# Mutating a minibinder against a Bacillales deaminase

Target, a deaminase from Bacillales: MTKQVVWTNDAPQPVGQYSPATRYGNLLVVGGNGPINHNTGEVVRGNFKEEARLTLKNMQAVIEAGGSSLSNVLKVTVYLANIKDFDEFNEVYSEFFPDVKSAPTRAVVGVAGLWGGISVETECLAVVNEE

Starting binder, 83 residues: GEKLINRAKRADGSIRRIVERDRNSITIIVDKDGNKRIQGLVYNGKSPKAQEAFDKVVAAMRQKRPEAEIEALKQEFVRALQQ

A model of the two together, with the target as the first chain:
């Protein structure tokens, strides 16, 4: 088994020395995603729920590019620039992970700051399954 | 050879297919009209024939080249993997 890299133009491109995701066997490791428009490369600002939704859509695009799906996510880690956004984040999050019986594990933390002054960043671990 | 390892209907009615060859894979989206595009690339870096083609795809994505140009480069990568 050899480490693989995952690329897609349905999500924002890395701006540094990292891959959108890496994969080893059936394990997919998805890097941090934020509220960036993948067509322009610009950060979307001004409305937290719109930012959270775009962030999760970007993460989903990378998950799919890696051969997985939201239903195969094992763990989501969420970084909030302001922990007071937790309830609004949960509202948006339930659009992507609506079934509590199969939801991934999750940690949500407030941080001192995120790159670019963004409001939210997410990363995840997922599995790639045949059929 | 290539094999279909996953096929799933997406919420918008499009079909996602995952095709694997030599431990590399591509994700293909088929829209409601049957139009196909390569959505994702998974590459192990171990095909000398395909390495240059892969590098061109990544460079084009990072430069935000036109979507049609990027799609053509992805097709070249897939063809190189088949050789």
């Amino acid at each position: 088994m050899t480490k693989q890299v995952v690329w897609t133009n349905d999500a924002p491109q890395p701006v540094g020395q990292y891959s959108p995701a890496t994969r080893y066997g059936n394990l997919l490791v998805v890097g941090g995603n934020g509220p960036i428009n993948h067509n322009t490369g610009e950060v979307v600002r001004g409305n937290f729920k719109e930012e959270a939704r775009l962030t999760l859509k970007n993460m989903q695009a990378v998950i799919e590019a890696g051969g997985s799906s939201l239903s195969n996510v094992l763990k989501v880690t969420v970084y909030l620039a302001n922990i007071k956004d937790f309830d609004e984040f949960n509202e948006v999050y339930s659009e992507f992970f609506p079934d509590v019986k199969s939801a991934p594990t999750r940690a949500v933390v407030g941080v001192a700051g995120l790159w670019g002054g963004i409001s939210v960043e997410t990363e995840c671990l997922a599995v790639v399954n045949e059929e | 050879g290539e094999k279909l390892i996953n096929r799933a209907k997406r919420a918008d009615g499009s079909i996602r297919r995952i095709v694997e060859r030599d431990r590399n894979s591509i994700t293909i989206i088929v829209d409601k009209d049957g139009n196909k595009r390569i959505q994702g690339l998974v590459y192990n870096g171990k095909s000398p024939k395909a390495q240059e083609a892969f590098d061109k795809v990544v460079a084009a994505m990072r430069q935000k080249r036109p979507e049609a140009e990027i799609e053509a480069l992805k097709q070249e990568f897939v063809r190189a993997l088949q050789q």

The site centred on the target's N-terminal strand, Gln4 to Trp7, and the helix end and loop from Ala61 to Ser68. The binder's fourth strand paired with that target strand, while its first helix covered target Trp7. Its other strands reached the target's helix end and C-terminal tail.

All structures and binding outcomes here were predicted by a model, and none was measured experimentally. Each step was compared with the parent, the best design up to that point.

## 1. Asn6 to His, Arg37 to Leu

Mutating Asn6 to His and Arg37 to Leu gave a large predicted loss. In the parent, first-strand Asn6 hydrogen-bonded to the backbone of target Asn129, and fourth-strand Arg37 formed a salt bridge with target Asp10. The variant could not be placed reliably on the target. Leucine cannot supply that charge pairing, although either mutation may have been responsible.

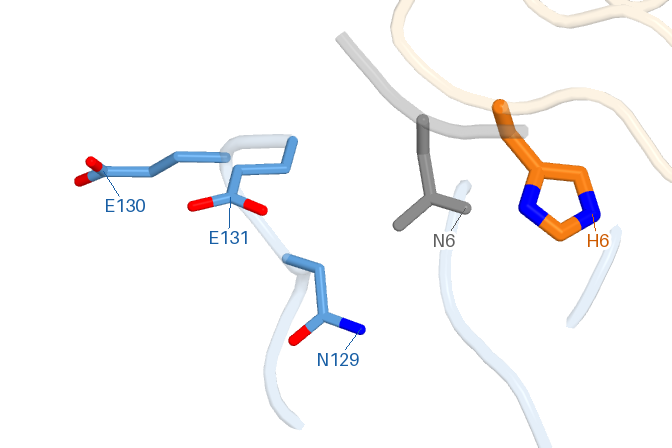
Asn6 to His is shown with the old side chain in gray, the new one in orange, and target Asn129, Glu130 and Glu131 in blue. Only one of the repeated predictions is pictured each time, with dashes for its possible hydrogen bonds; the description keeps to bonds found in a majority of the models.

## 2. Leu41 to Met, Lys74 to Arg

Leu41 to Met with Lys74 to Arg ranked far worse. Met41 kept the strand pairing with target Trp7, and Arg74, in the second helix, kept the hydrogen bond to target Asn9. Elsewhere, binder Thr27 and Gln39 lost bonds to the target helix backbone. That disturbance may have outweighed new bonds to target Glu64 and Asn9.

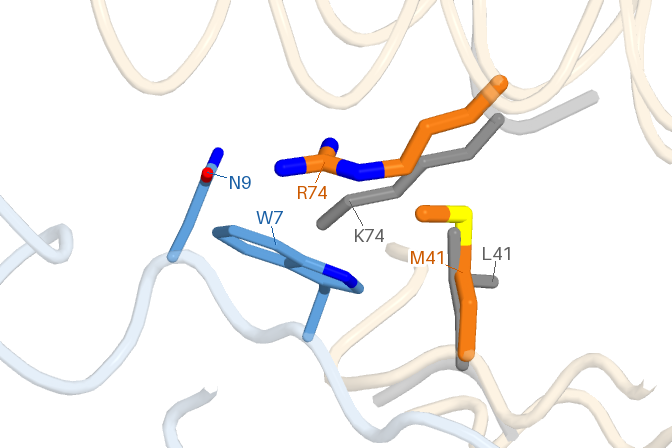
Leu41 to Met and Lys74 to Arg are shown with target Trp7 and Asn9.

## 3. Val42 to Ser, Met61 to Gln

The combination of Val42 to Ser and Met61 to Gln was computed to be strongly unfavorable. Fourth-strand Val42 had nestled among target Gln4, Val6, Arg23 and Gly66, and first-helix Met61 had lain against target Trp7, Thr8, Asn9 and Gln13. No dependable complex emerged, plausibly because polar groups are costly to bury where nonpolar ones had fitted.

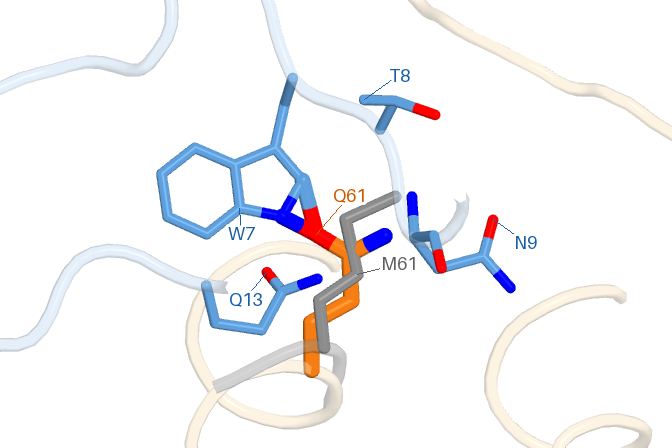
Met61 to Gln is shown with target Trp7, Thr8, Asn9 and Gln13.

## 4. Ile5 to Ala, Lys46 to Leu

A large predicted loss followed Ile5 to Ala and Lys46 to Leu. First-strand Ile5 had grazed the target's tail, and loop residue Lys46 had rested on target Thr2. Neither replacement held a contact. Binder Ile18 also left target Gly67, and new contacts along the fourth strand apparently did not compensate.

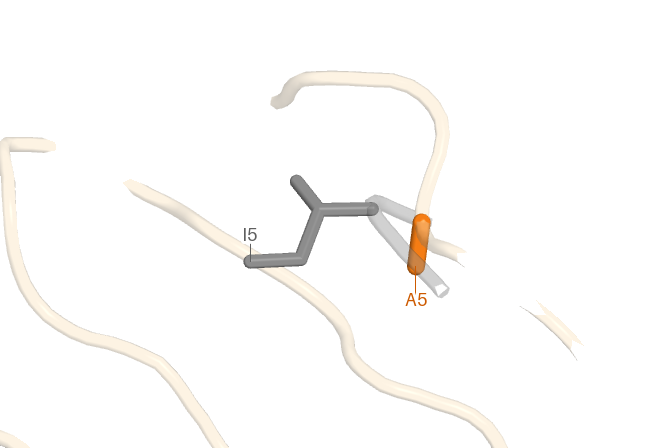
Ile5 to Ala is shown with the old binder overlaid on the new pose and no target residue near enough to draw.

## 5. Ile5 to Leu

Ile5 to Leu alone left the ranking essentially unchanged. Leucine sat closer to the target's tail, touching Glu130 and pairing backbones with Glu131, while binder Lys3 gained a salt bridge to target Glu130. Binder Gln39 lost its bonds to target Ala61 and Ala65, perhaps cancelling the benefit. The starting design remained the parent.

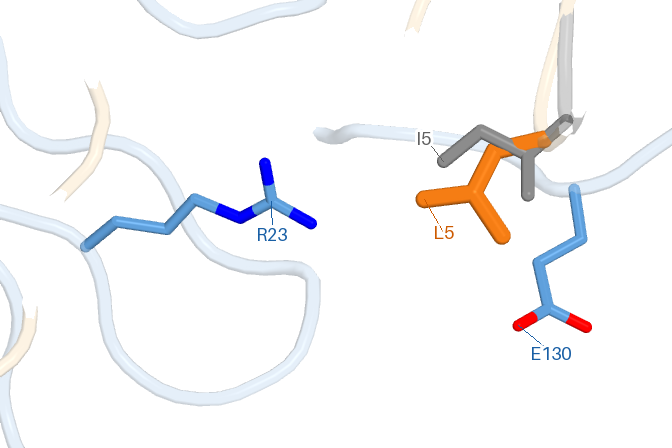
Ile5 to Leu is shown with target Arg23 and Glu130.

## 6. Arg23 to Ser, Gly40 to Asn

With Arg23 to Ser and Gly40 to Asn, the binder ranked far worse. Its loop residue Arg23 had contacted target Met1 and bonded through its backbone to target Gln4. Fourth-strand Gly40 had skimmed target Trp7, Thr8 and Ala65. A side chain there might crowd the interface, but the variant's placement was too uncertain to tell.

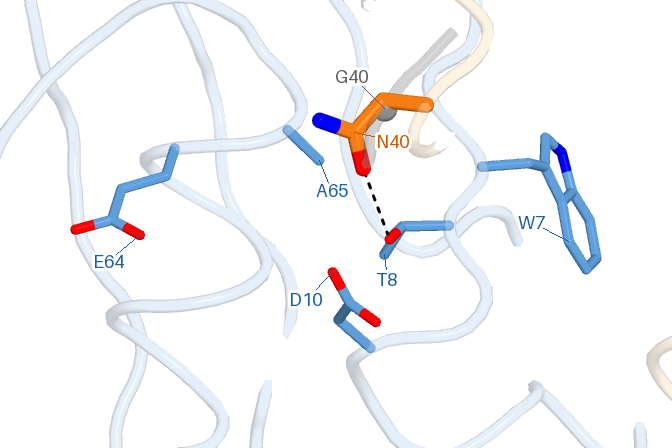
Gly40 to Asn is shown with target Trp7, Thr8, Asp10, Glu64 and Ala65.

## 7. Met61 to Lys, Arg62 to Asp

Met61 to Lys and Arg62 to Asp together were computed to be highly unfavorable. Both original helix residues had leaned on target Trp7, and Arg62 had bonded to the backbone of target Pro14. The model found no convincing arrangement. Lysine may have buried a charge, while aspartate lacks the reach to cover the ring as arginine did.

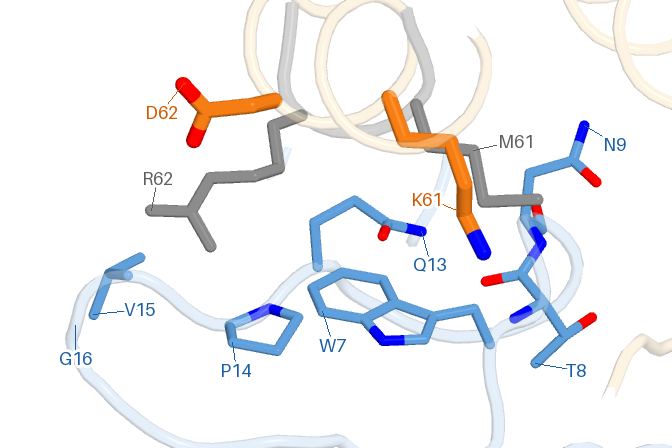
Met61 to Lys and Arg62 to Asp are overlaid on the parent's pose, near target Trp7 to Asn9 and Gln13 to Gly16.

## 8. Arg16 to Asn, Thr27 to Asp

Arg16 to Asn and Thr27 to Asp, in the second and third strands, produced a large predicted loss. Arg16 had touched target Glu64 and bonded to the Ser68 backbone, whereas asparagine did neither. Thr27 had bonded to the backbone of target Glu64 and Ala65, whereas aspartate only brushed Glu64. A carboxylate cannot donate hydrogen bonds to carbonyls and may also have repelled the glutamate.

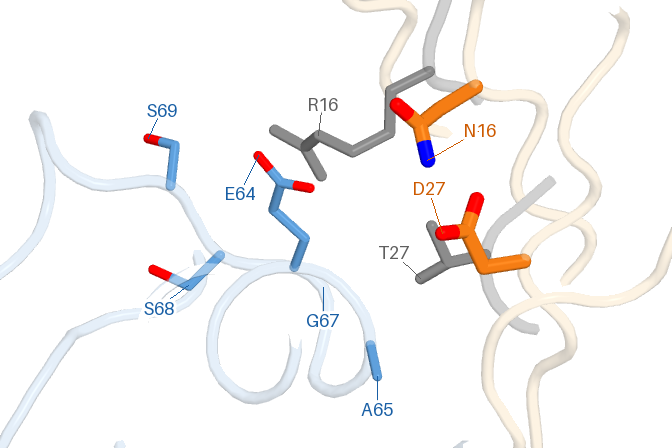
Arg16 to Asn and Thr27 to Asp are shown with target Glu64, Ala65, Gly67, Ser68 and Ser69.

## 9. Asn44 to Tyr

The loop mutation Asn44 to Tyr ranked far worse. Asparagine had made only glancing contact with target Thr2 to Gln4. Tyrosine settled against Thr2 and Gln4, while binder Lys46 lost its contact with Thr2. The ring may have displaced the lysine, though that hardly explains so large a loss.

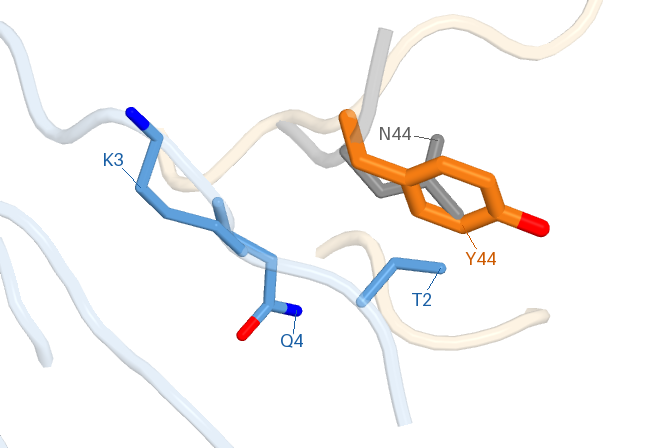
Asn44 to Tyr is shown with target Thr2, Lys3 and Gln4.

## 10. Asn24 to Ser

Asn24 to Ser, in the third strand, was computed to be strongly unfavorable. Its faint contact with target Gln4 disappeared, as did the backbone bond from binder Arg23 to Gln4. Binder Gln39 traded its bonds to target Ala61 and Ala65 for one to Glu64. Asparagine may therefore have helped position the neighbouring loop.

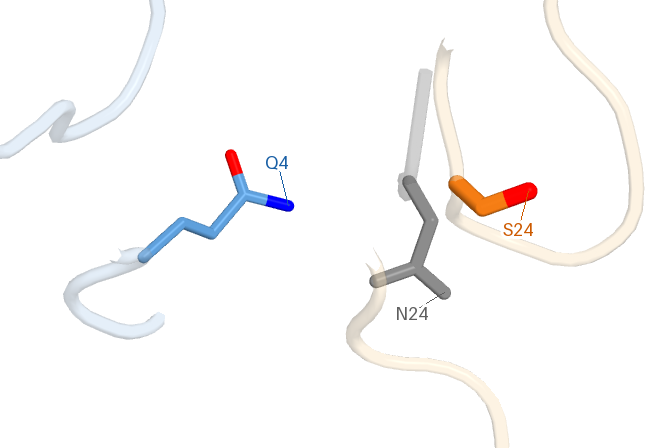
Asn24 to Ser is shown with target Gln4.

## 11. Ser47 to Asn

Ser47 to Asn brought a predicted gain, and the variant became the parent. Neither residue at this loop position engaged the target consistently. Binder Ile5 newly rested against target Glu130, but the contacts offered no direct explanation.

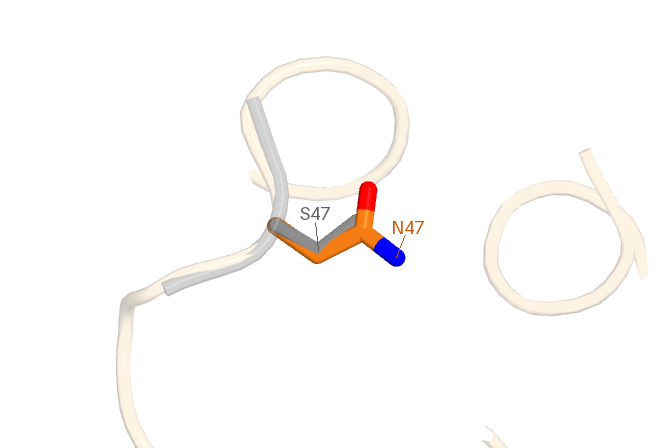
Ser47 to Asn is shown with no target residue close enough to draw.

## 12. Leu41 to Pro, Arg62 to Asn

Leu41 to Pro with Arg62 to Asn ranked far worse than the new parent. Leu41 had paired backbones with target Trp7, and Arg62 had contacted target Trp7 and Pro14. The variant had no trustworthy bound position. Proline lacks the amide hydrogen used in strand pairing, making it a likely contributor, although its effect was not isolated.

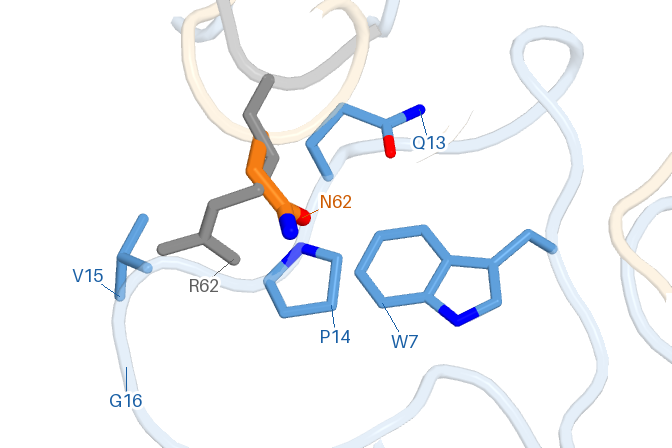
Arg62 to Asn is overlaid on the parent's pose, near target Trp7 and Gln13 to Gly16.

## 13. Ile5 to Leu, Arg23 to Gly

Ile5 to Leu with Arg23 to Gly was computed to be favorable, and both were carried forward. Position 5 exchanged contact with target Glu130 for a backbone bond to Glu131. Gly23 preserved the bond to target Gln4, which needed no side chain, and binder Glu20 gained a salt bridge with the target's own Arg23. Leucine alone had been neutral in step 5, but on another parent, so the credit could not be divided.

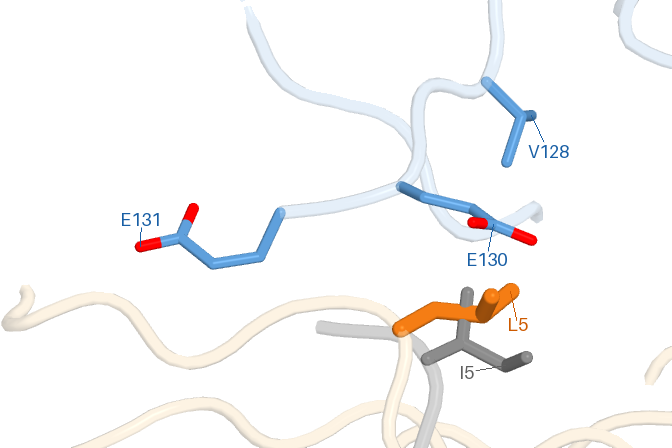
Ile5 to Leu is shown with target Val128, Glu130 and Glu131.

## 14. Arg62 to Lys

Arg62 to Lys ranked about level with the parent and was not kept. Lysine still lay against target Trp7 but lost the bond to target Pro14. This suggested that the bond was dispensable when a long, positively charged side chain remained beside the ring.

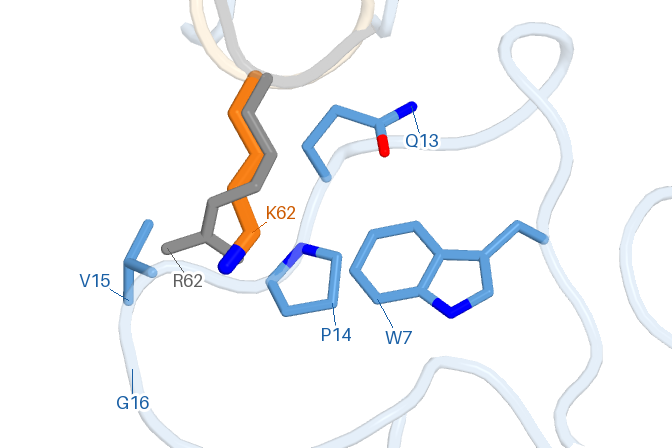
Arg62 to Lys is shown with target Trp7 and Gln13 to Gly16.

## 15. Gln39 to Thr, Arg62 to Leu

Gln39 to Thr and Arg62 to Leu gave a predicted loss. In the fourth strand, the shorter threonine kept the backbone bond to target Thr8 but no longer reached Asp10, Ala61 or Ala65. Leucine touched target Trp7 without bonding to Pro14. Since lysine had lost that bond harmlessly, the missing glutamine contacts or the missing charge at position 62 seemed likelier causes.

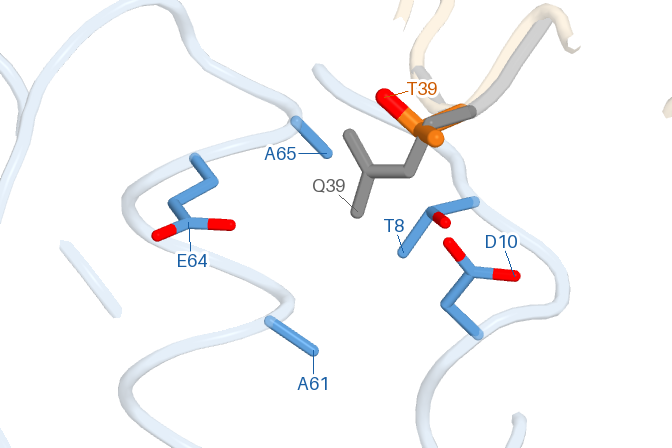
Gln39 to Thr is shown with target Thr8, Asp10, Ala61, Glu64 and Ala65.

## 16. Ile18 to Val, Asp33 to Ala

Ile18 to Val with Asp33 to Ala ranked better, and both were kept. Second-strand Val18 retained the contact with target Gly67, and loop position 33 stayed out of the interface. Binder Leu5 gained contact with target Val128, and Asn6 bonded to the backbones of target Gly67 and Asn129. Binder Arg16 lost its bond to target Ser68, and binder Glu20 its salt bridge. The smaller valine may have let the first strand settle closer, but neither mutation was tested alone.

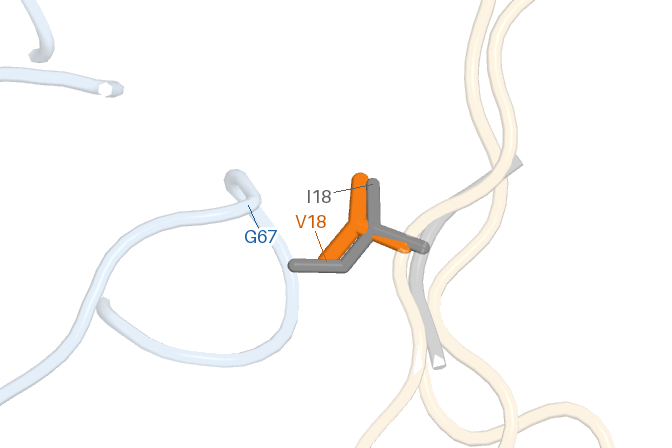
Ile18 to Val is shown with target Gly67.

## The resulting design

Best design overall: GEKLLNRAKRADGSIRRVVERDGNSITIIVDKAGNKRIQGLVYNGKNPKAQEAFDKVVAAMRQKRPEAEIEALKQEFVRALQQ

It carried Ile5 to Leu, Ile18 to Val, Arg23 to Gly, Asp33 to Ala and Ser47 to Asn. It ranked far better than the start, with a confidently predicted interface.

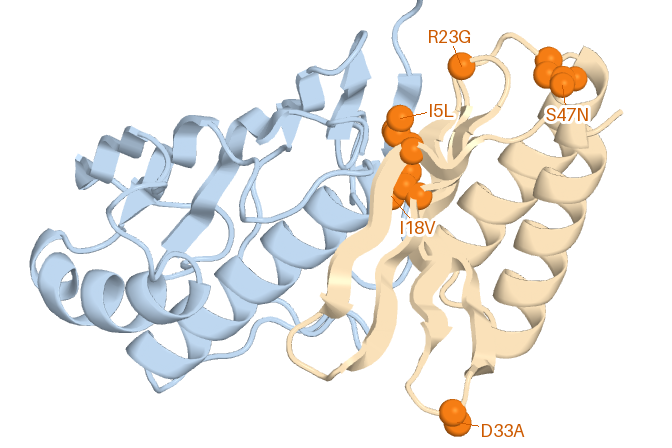
The whole final complex is shown with the target in pale blue, the binder in pale orange and the mutated side chains as orange spheres.

## What this target wants from a binder

The predictions favored a strand pairing with target Val5 and Trp7 through binder Tyr43 and Leu41, with nonpolar Val42 between them. Around target Trp7, they favored hydrophobic binder residues (Phe54, Val58 and Met61) and arginine or lysine at position 62.

At the target's helix end, the preferred designs offered hydrogen-bond donors, Thr27 and Gln39, and a compact hydrophobic residue at position 18. Binder Lys3, Arg10 and Arg37 matched target Glu130, Glu64 and Asp10, while Leu5 and Asn6 held the target's tail.

The predictions argued against polar replacements at binder positions 42 and 61, proline in the pairing strand, an acid beside target Glu64, and shorter side chains at binder positions 16 and 39, although these lessons came from paired mutations. Asn24 to Ser and Asn44 to Tyr were each unfavorable alone, so light contact did not make a position free to change. The predicted gains came from peripheral mutations that left the central contacts intact.